Student: How does a minibinder grip a site where greasy side chains sit among charged ones and exposed backbone? The target is an mRNA interferase from Microbacteriaceae.

Target sequence: MISRGDICWADLGPVIDHAPAKRRPVVVVQSDIFTHTSIGTIVVVAMSSKLGRARLRGTVFVPKSISGLERDSMVVPTEIITVDRSRMGQPVGRLPRPLLDELDAGLRLVLNL

Starting binder, 63 residues: MKKVELTEEEENEIRVLFYKLAAKKYEEDPDAFYEIYYFVKRSETDDELYKFYEENKEEIEKL

Modelled complex:
């Protein structure tokens, strides 16, 4: 069962911008109230192994020892994505509460909430 | 005594080094991980980052 704070692989398909998207790690940020229904979509935030944005406000560093991914990653709160449930894998990790709290702060910053 | 100014690239590299240092501590000392993590994430001046870098220089150089 996918829940808020879970780290999943998502098949994002071709990216409209400039590079084909492939399977990417994401953090689930959709409320469990919605995710634990028959709703067909899940709102997530993308993760990237590119660490060049570590100084930018709102990003959250997640070491591979915590995420279970092959590489250290940044959660990038400006990259909010709605993913079809059929394109989501099962959880492979989960953010600890303190890092999820940091992501929440980053989302509030990005969304002016 | 002297003001430190870092380029954006230098700041980013130092922040990444500290995050990796913190990550090494997580398994045995999660409190140390979060202490370093929050300091790095919330530091606002180049002086704070550089001072912390100097205090941990030997450990960072082994990364």
């Amino acid at each position: 069962m996918i829940s808020r704070g879970d780290i999943c692989w998502a098949d994002l398909g071709p990216v409209i911008d400039h590079a084909p998207a492939k399977r990417r790690p994401v953090v689930v940020v959709q409320s469990d109230i919605f995710t634990h229904t028959s709703i067909g979509t899940i709102v997530v935030v993308a993760m990237s192994s590119k660490l060049g944005r570590a100084r930018l406000r709102g990003t959250v560093f997640v070491p591979k020892s915590i995420s279970g991914l092959e590489r250290d990653s940044m959660v990038v709160p400006t990259e909010i994505i709605t993913v079809d449930r059929s394109r989501m894998g099962q959880p492979v990790g989960r953010l600890p509460r303190p890092l999820l709290d940091e992501l929440d702060a980053g989302l509030r910053l990005v969304l002016n909430l | 005594m002297k003001k430190v100014e870092l380029t954006e690239e230098e700041e980013n590299e130092i922040r990444v080094l500290f995050y990796k240092l913190a990550a090494k501590k997580y398994e045995e000392d999660p409190d140390a991980f979060y202490e370093i993590y929050y300091f790095v994430k919330r530091s606002e001046t180049d002086d704070e980052l550089y001072k912390f870098y100097e205090e941990n220089k030997e450990e960072i150089e082994k990364l």

Tutor: It has to cover the nonpolar surface while giving partners to the polar groups it shields from water. Here the binder's first two helices face the target. All structures and binding effects we discuss are computed, and only experiments could confirm them.

Student: What happens with E8D, in the binder's first helix?

Tutor: Predicted binding is unchanged. Aspartate is one carbon shorter than glutamate, yet still lies against the target's R55 and forms a salt bridge with it. The starting design remains the baseline.

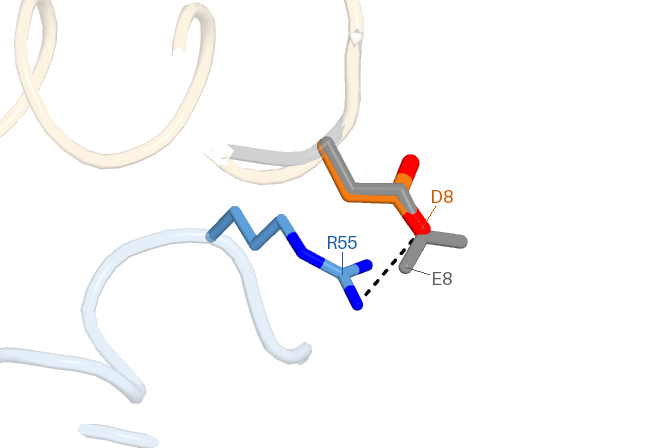
E8D beside R55, with the old side chain in gray, the new one in orange and target residues in blue. Here and below, any dashes link polar atoms that lie close in one sampled model; the discussion ignores those that don't recur across predictions.

Student: And E8D together with E11D and F18L, all in that helix?

Tutor: Computed binding goes up, and this variant becomes the baseline. D8 keeps the salt bridge, D11 only grazes the target's R55 where E11 rested on it, and the binder's N12 gains contact with R55. Neither residue at position 18 steadily touches the target. E8D alone was neutral, but we cannot divide the credit within this combination.

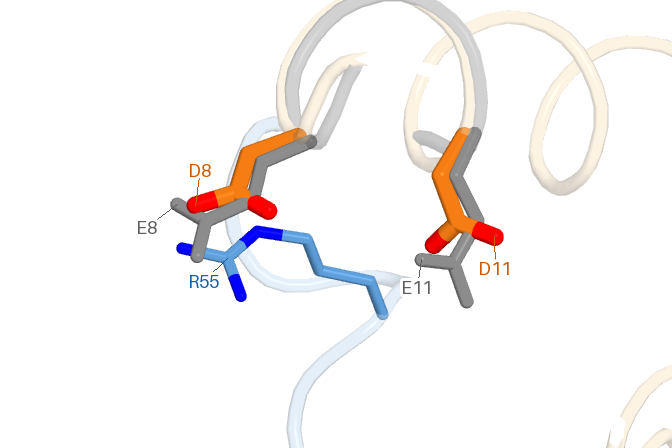
E8D and E11D with the target's R55.

Student: What about N12G in the first helix, with Y37K and Y38N in the second?

Tutor: Predicted binding is sharply reduced. N12 hydrogen-bonded to the target backbone at L51, A54 and R55, which glycine, lacking a side chain, fails to do. K37 keeps a backbone hydrogen bond to the target's F61 and pairs with E102, but loses tyrosine's packing on F61 and L99. N38 hardly reaches E102, and the binder's D8 loses its salt bridge. Any of these losses could contribute.

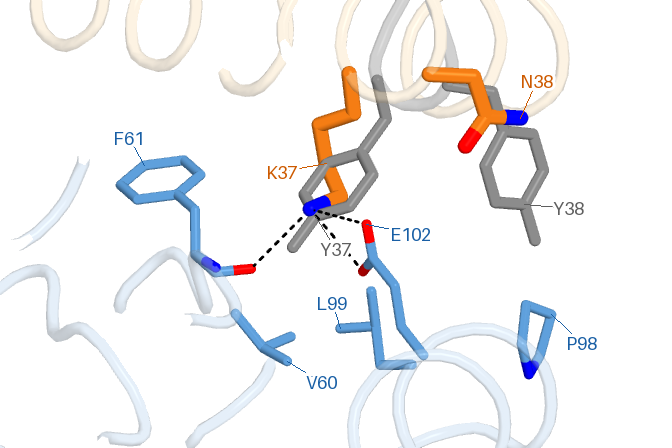
Y37K and Y38N with target residues F61, L99 and E102.

Student: What does Y38R do by itself?

Tutor: It leaves computed binding about the same, so the baseline stays. Y38 lay against the target's E102, and arginine might seem a natural partner for that acid, but it makes no lasting contact. The binder's K41 also stops packing on E102. Opposite charges nearby do not guarantee a salt bridge.

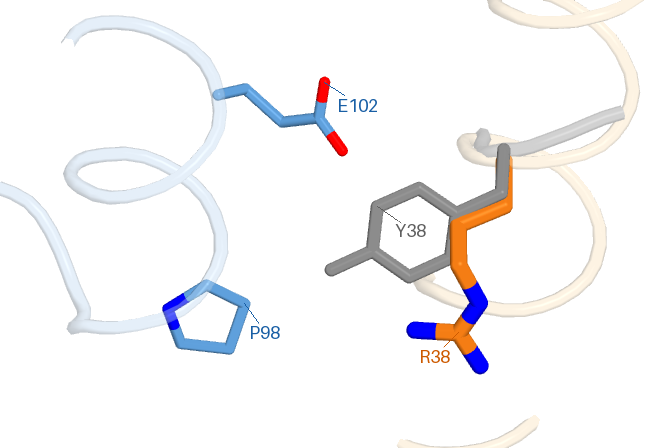
Y38R near the target's P98 and E102.

Student: And Y37H?

Tutor: Predicted binding is improved, and H37 joins the baseline. Like tyrosine, histidine hydrogen-bonds to the backbone of the target's F61 and packs on F61 and L99. Elsewhere, the binder's F33 gains contact with L99 and its Y19 with A54, while Y38 loses its packing on E102 and K41 its hydrogen bond to T59. Perhaps the smaller ring does the same job while letting its neighbors settle closer.

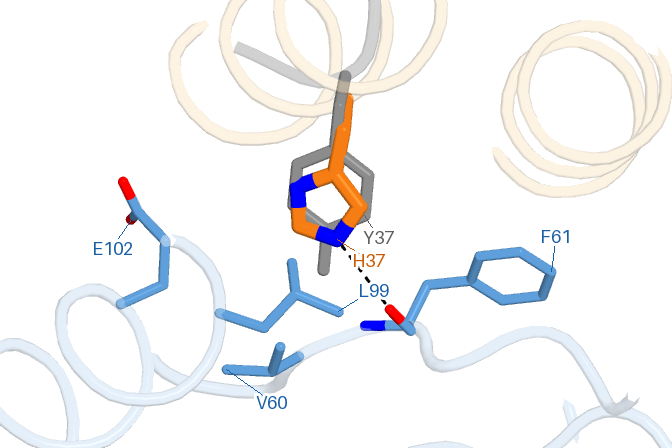
Y37H with target residues V60, F61, L99 and E102.

Student: How does the first-helix pair D8S and A23G fare?

Tutor: Computed binding goes down. Serine gives up the salt bridge to the target's R55. Glycine loses alanine's contact with P63, though its backbone hydrogen-bonds to the target's S65. The binder's H37 also trades its bond to F61 for one to E102. Glycine tends to destabilize helices, which may matter, but this variant does not separate the substitutions.

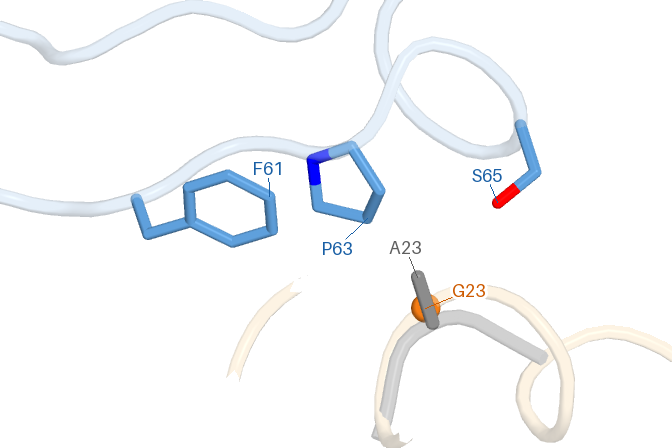
A23G near the target's F61, P63 and S65.

Student: What about E48A, in the third helix?

Tutor: There is no real change in predicted binding. Neither glutamate nor alanine makes steady contact with the target from there, and the baseline keeps E48.

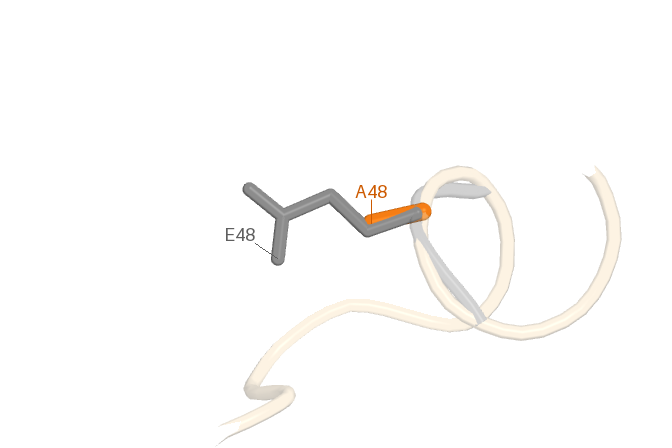
E48A, with no target residue close enough to draw.

Student: What comes of N12S?

Tutor: Computed binding goes up, making this the new baseline. Asparagine's three backbone partners on the target give way to one, G52, which serine both hydrogen-bonds to and rests against. The binder's A23 gains contact with F61, and its K41 with G58 and the E102 backbone. A small polar side chain may seat the helix better, so more hydrogen bonds need not mean a better fit.

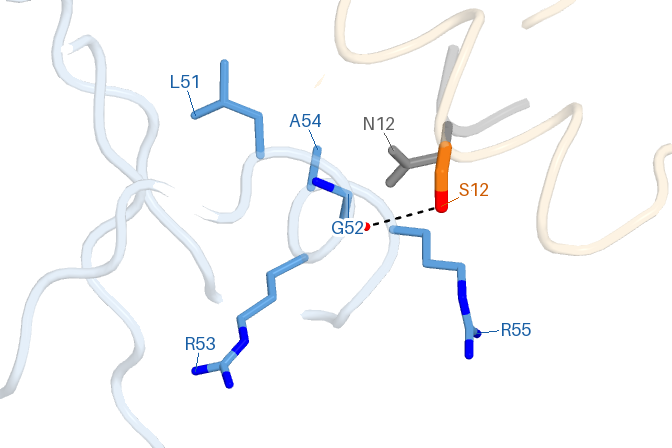
N12S beside target residues L51 through R55.

Student: And R15N, a turn along that helix?

Tutor: Predicted binding is greatly reduced. R15 lay across the target's A54 and R55, whereas asparagine only brushes A54. The binder's D8 also loses its packing on R55. Arginine's long side chain probably supplies reach and surface that a short amide cannot.

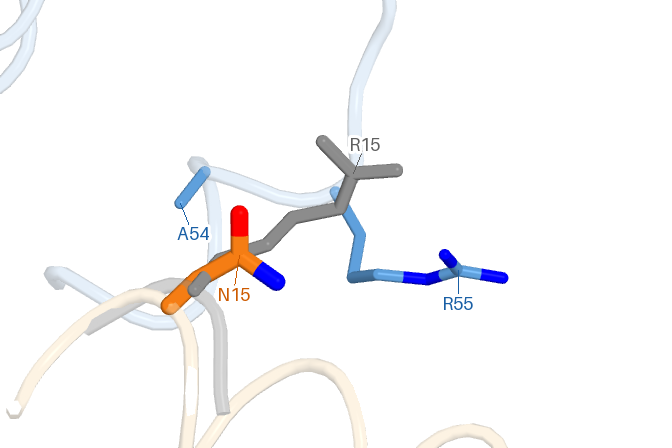
R15N with the target's A54 and R55.

Student: What does E48A do on this baseline?

Tutor: Again, computed binding holds level. The position still has no steady target contact, and the substitution is not kept.

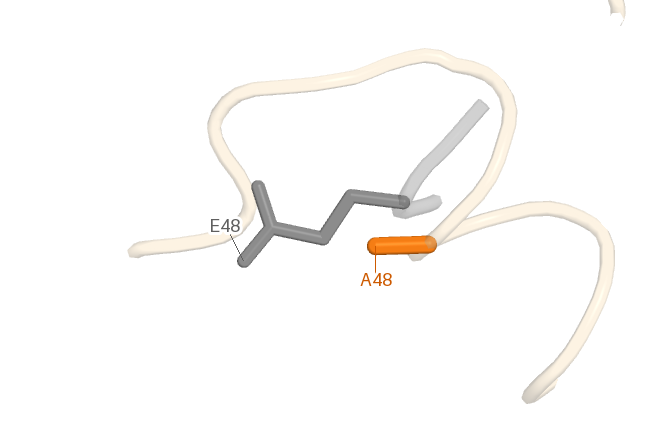
E48A, shown without target residues because none lies close enough.

Student: What about Y26A, in the first helix?

Tutor: Computed binding goes down steeply. Tyrosine's ring covered the target's I66, and alanine cannot reach it. The binder also loses D8's salt bridge, R15's contact with R55 and H37's hydrogen bond to F61. Such widespread losses suggest that this ring helps position the whole binder.

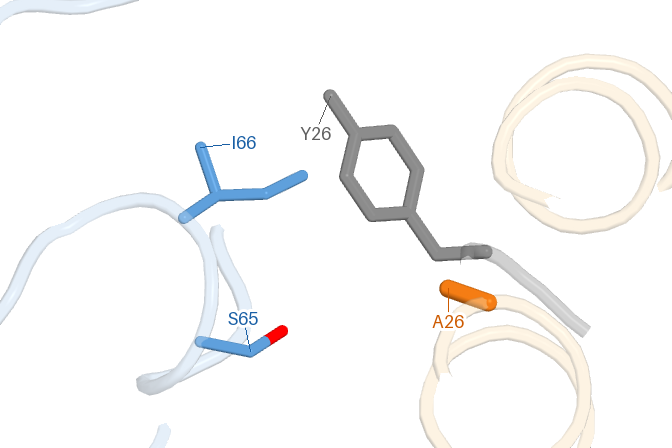
Y26A near the target's S65 and I66.

Student: And I36M with F39R, in the second helix?

Tutor: Predicted binding is improved, and both enter the baseline. Neither position steadily touches the target, before or after. The binder's K41 regains its bond to the T59 backbone but loses G58 and the E102 backbone, while R15 slips off R55 and stays on A54. These contacts do not explain the gain, and neither substitution can be credited alone.

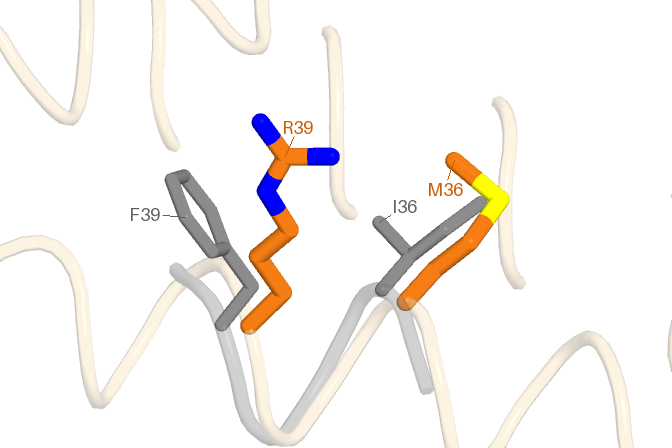
I36M and F39R, with no target residue near enough to show.

Student: What happens with D8N?

Tutor: Predicted binding is essentially unchanged, so D8 stays. The neutral amide still lies against the target's R55 without a salt bridge, and the binder's R15 regains contact with R55. The charge at position 8 seems dispensable here.

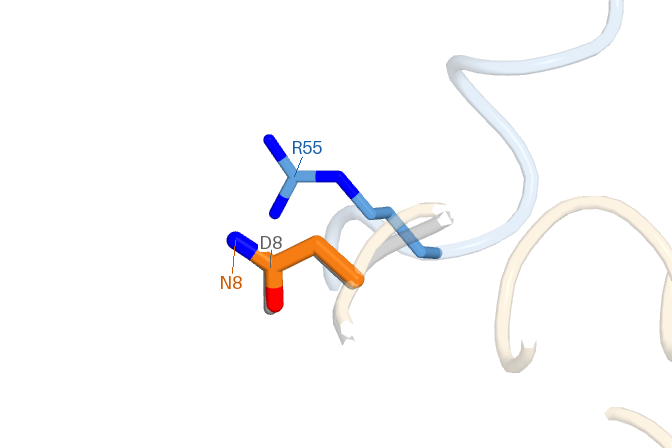
D8N beside the target's R55.

Student: And K20Y, in the first helix?

Tutor: Computed binding goes down. Lysine formed a salt bridge with the target's D72, while tyrosine packs on L51 and F61. The added nonpolar contact apparently does not repay leaving that acid without its partner.

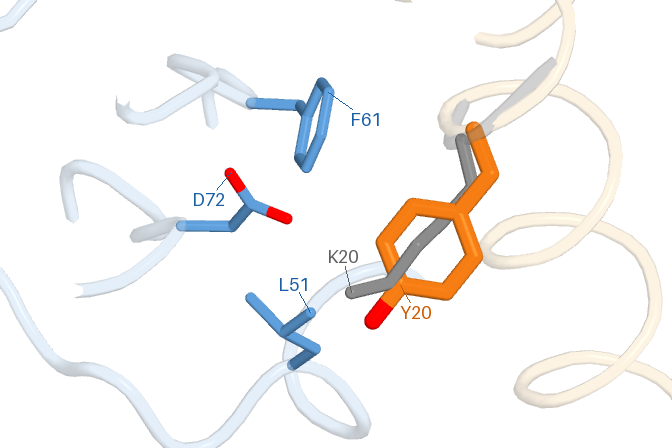
K20Y with target residues L51, F61 and D72.

Student: What about D8E, restoring the starting residue?

Tutor: It makes little difference to predicted binding, and the baseline stands. Either acid packs against the target's R55 and pairs with its charge, as we saw with E8D.

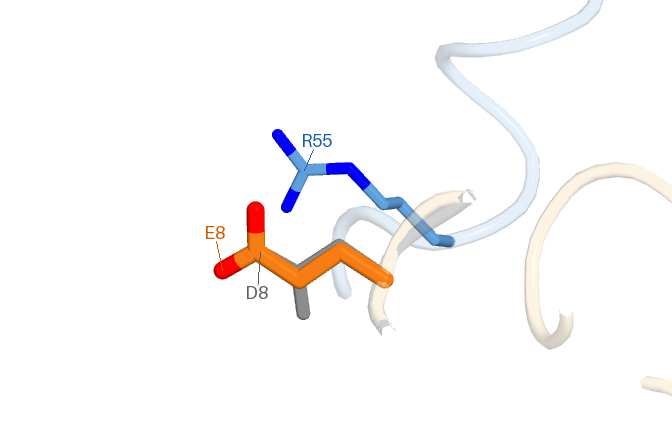
D8E with the target's R55.

Student: And the reversion H37Y?

Tutor: Predicted binding is reduced. Tyrosine makes the same contacts with the target's F61 and L99, but the binder's F33 loses L99 and its K41 stops packing on E102, although Y38 picks up contact there. F33 gained L99 when histidine came in, which supports the idea that the smaller ring makes room for its neighbors.

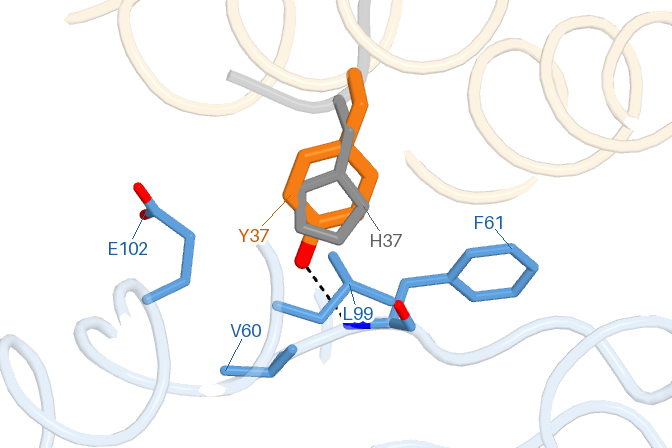
H37Y with target residues V60, F61, L99 and E102.

Student: How do R15L and V16M fare together?

Tutor: Computed binding goes down by a wide margin. Leucine loses arginine's contact with the target's A54, while methionine touches L51 as valine did. The binder's D8 comes off R55, and S12 loses its hydrogen bond to G52. Given R15N, losing arginine is a plausible cause, though V16M may contribute.

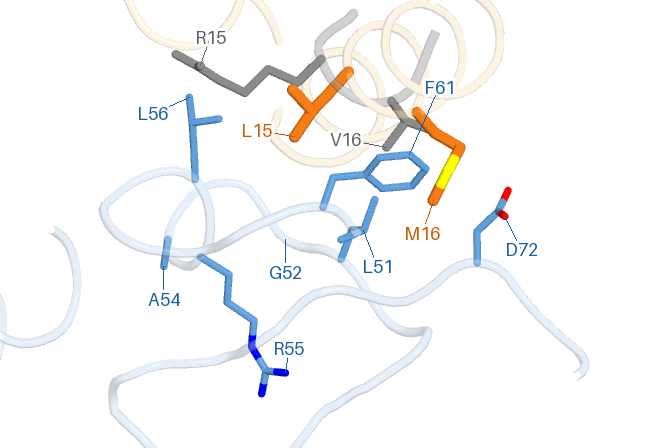
R15L and V16M near the target's L51, A54 and R55.

Student: What about D8S with K41R in the second helix?

Tutor: Predicted binding is about unchanged, and neither is kept. R41 hydrogen-bonds to the target backbone at G58, T59 and E102, where lysine bonded only to T59, and adds a salt bridge with E102. Meanwhile, S8 scarcely meets R55 and the binder's S12 loses its bond to G52. Gains and losses may cancel, or both may be minor.

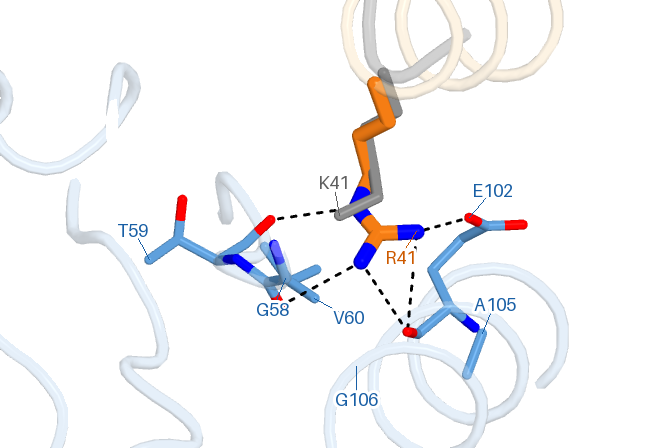
K41R with target residues G58, T59 and E102.

Student: And Y38R on this baseline?

Tutor: Computed binding stays where it was, and Y38 remains. Tyrosine now only skims the target's E102, and arginine does no more.

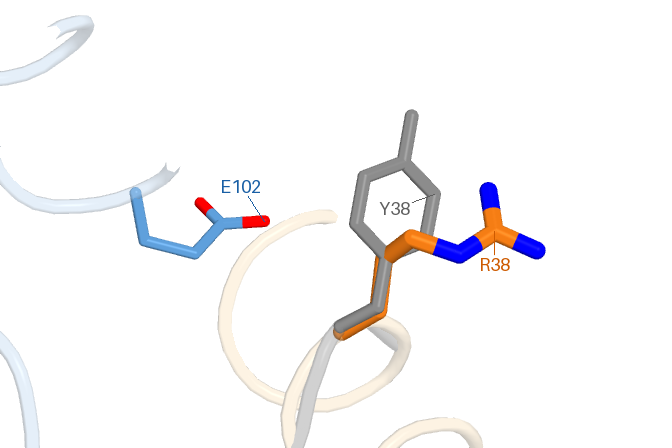
Y38R near the target's E102.

Student: Which design is best overall?

Tutor: The baseline carrying E8D, E11D, N12S, F18L, I36M, Y37H and F39R. Its predicted binding is greatly improved over the start, and its interface is modelled with confidence.

Final binder: MKKVELTDEEDSEIRVLLYKLAAKKYEEDPDAFYEMHYRVKRSETDDELYKFYEENKEEIEKL

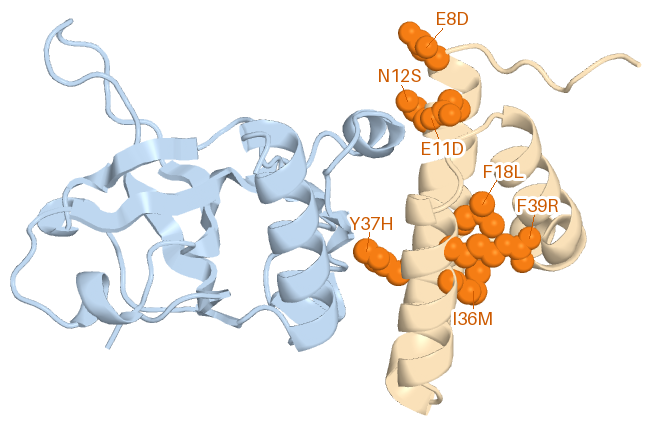
The final complex, with the target in pale blue, the binder in pale orange and side chains that differ from the start as orange spheres.

Student: So what does this target want from a binder?

Tutor: The predictions favor nonpolar cover for the target's F61, P63, I66, P98 and L99. The binder's Y26 supplies an important large ring against I66, alongside contacts from Y19, A23, F33 and Y34, while V16 covers L51. At binder position 37, histidine is preferred to tyrosine, offering a compact ring that also bonds to the F61 backbone.

Among the binder's polar residues, they favor a small serine at 12 for the target's G52 backbone, a long arginine at 15 over A54, and lysine at 20 opposite D72. A basic residue at 41 reaches T59 and E102. Position 8 accepts either acid or asparagine, and positions 38 and 48 tolerate the single substitutions tried.

The predictions argue against shortening R15, removing the ring at 26, or trading the salt bridge at 20 for aromatic packing. Glycine at 12 or 23 also looks risky, though each appears only alongside other substitutions.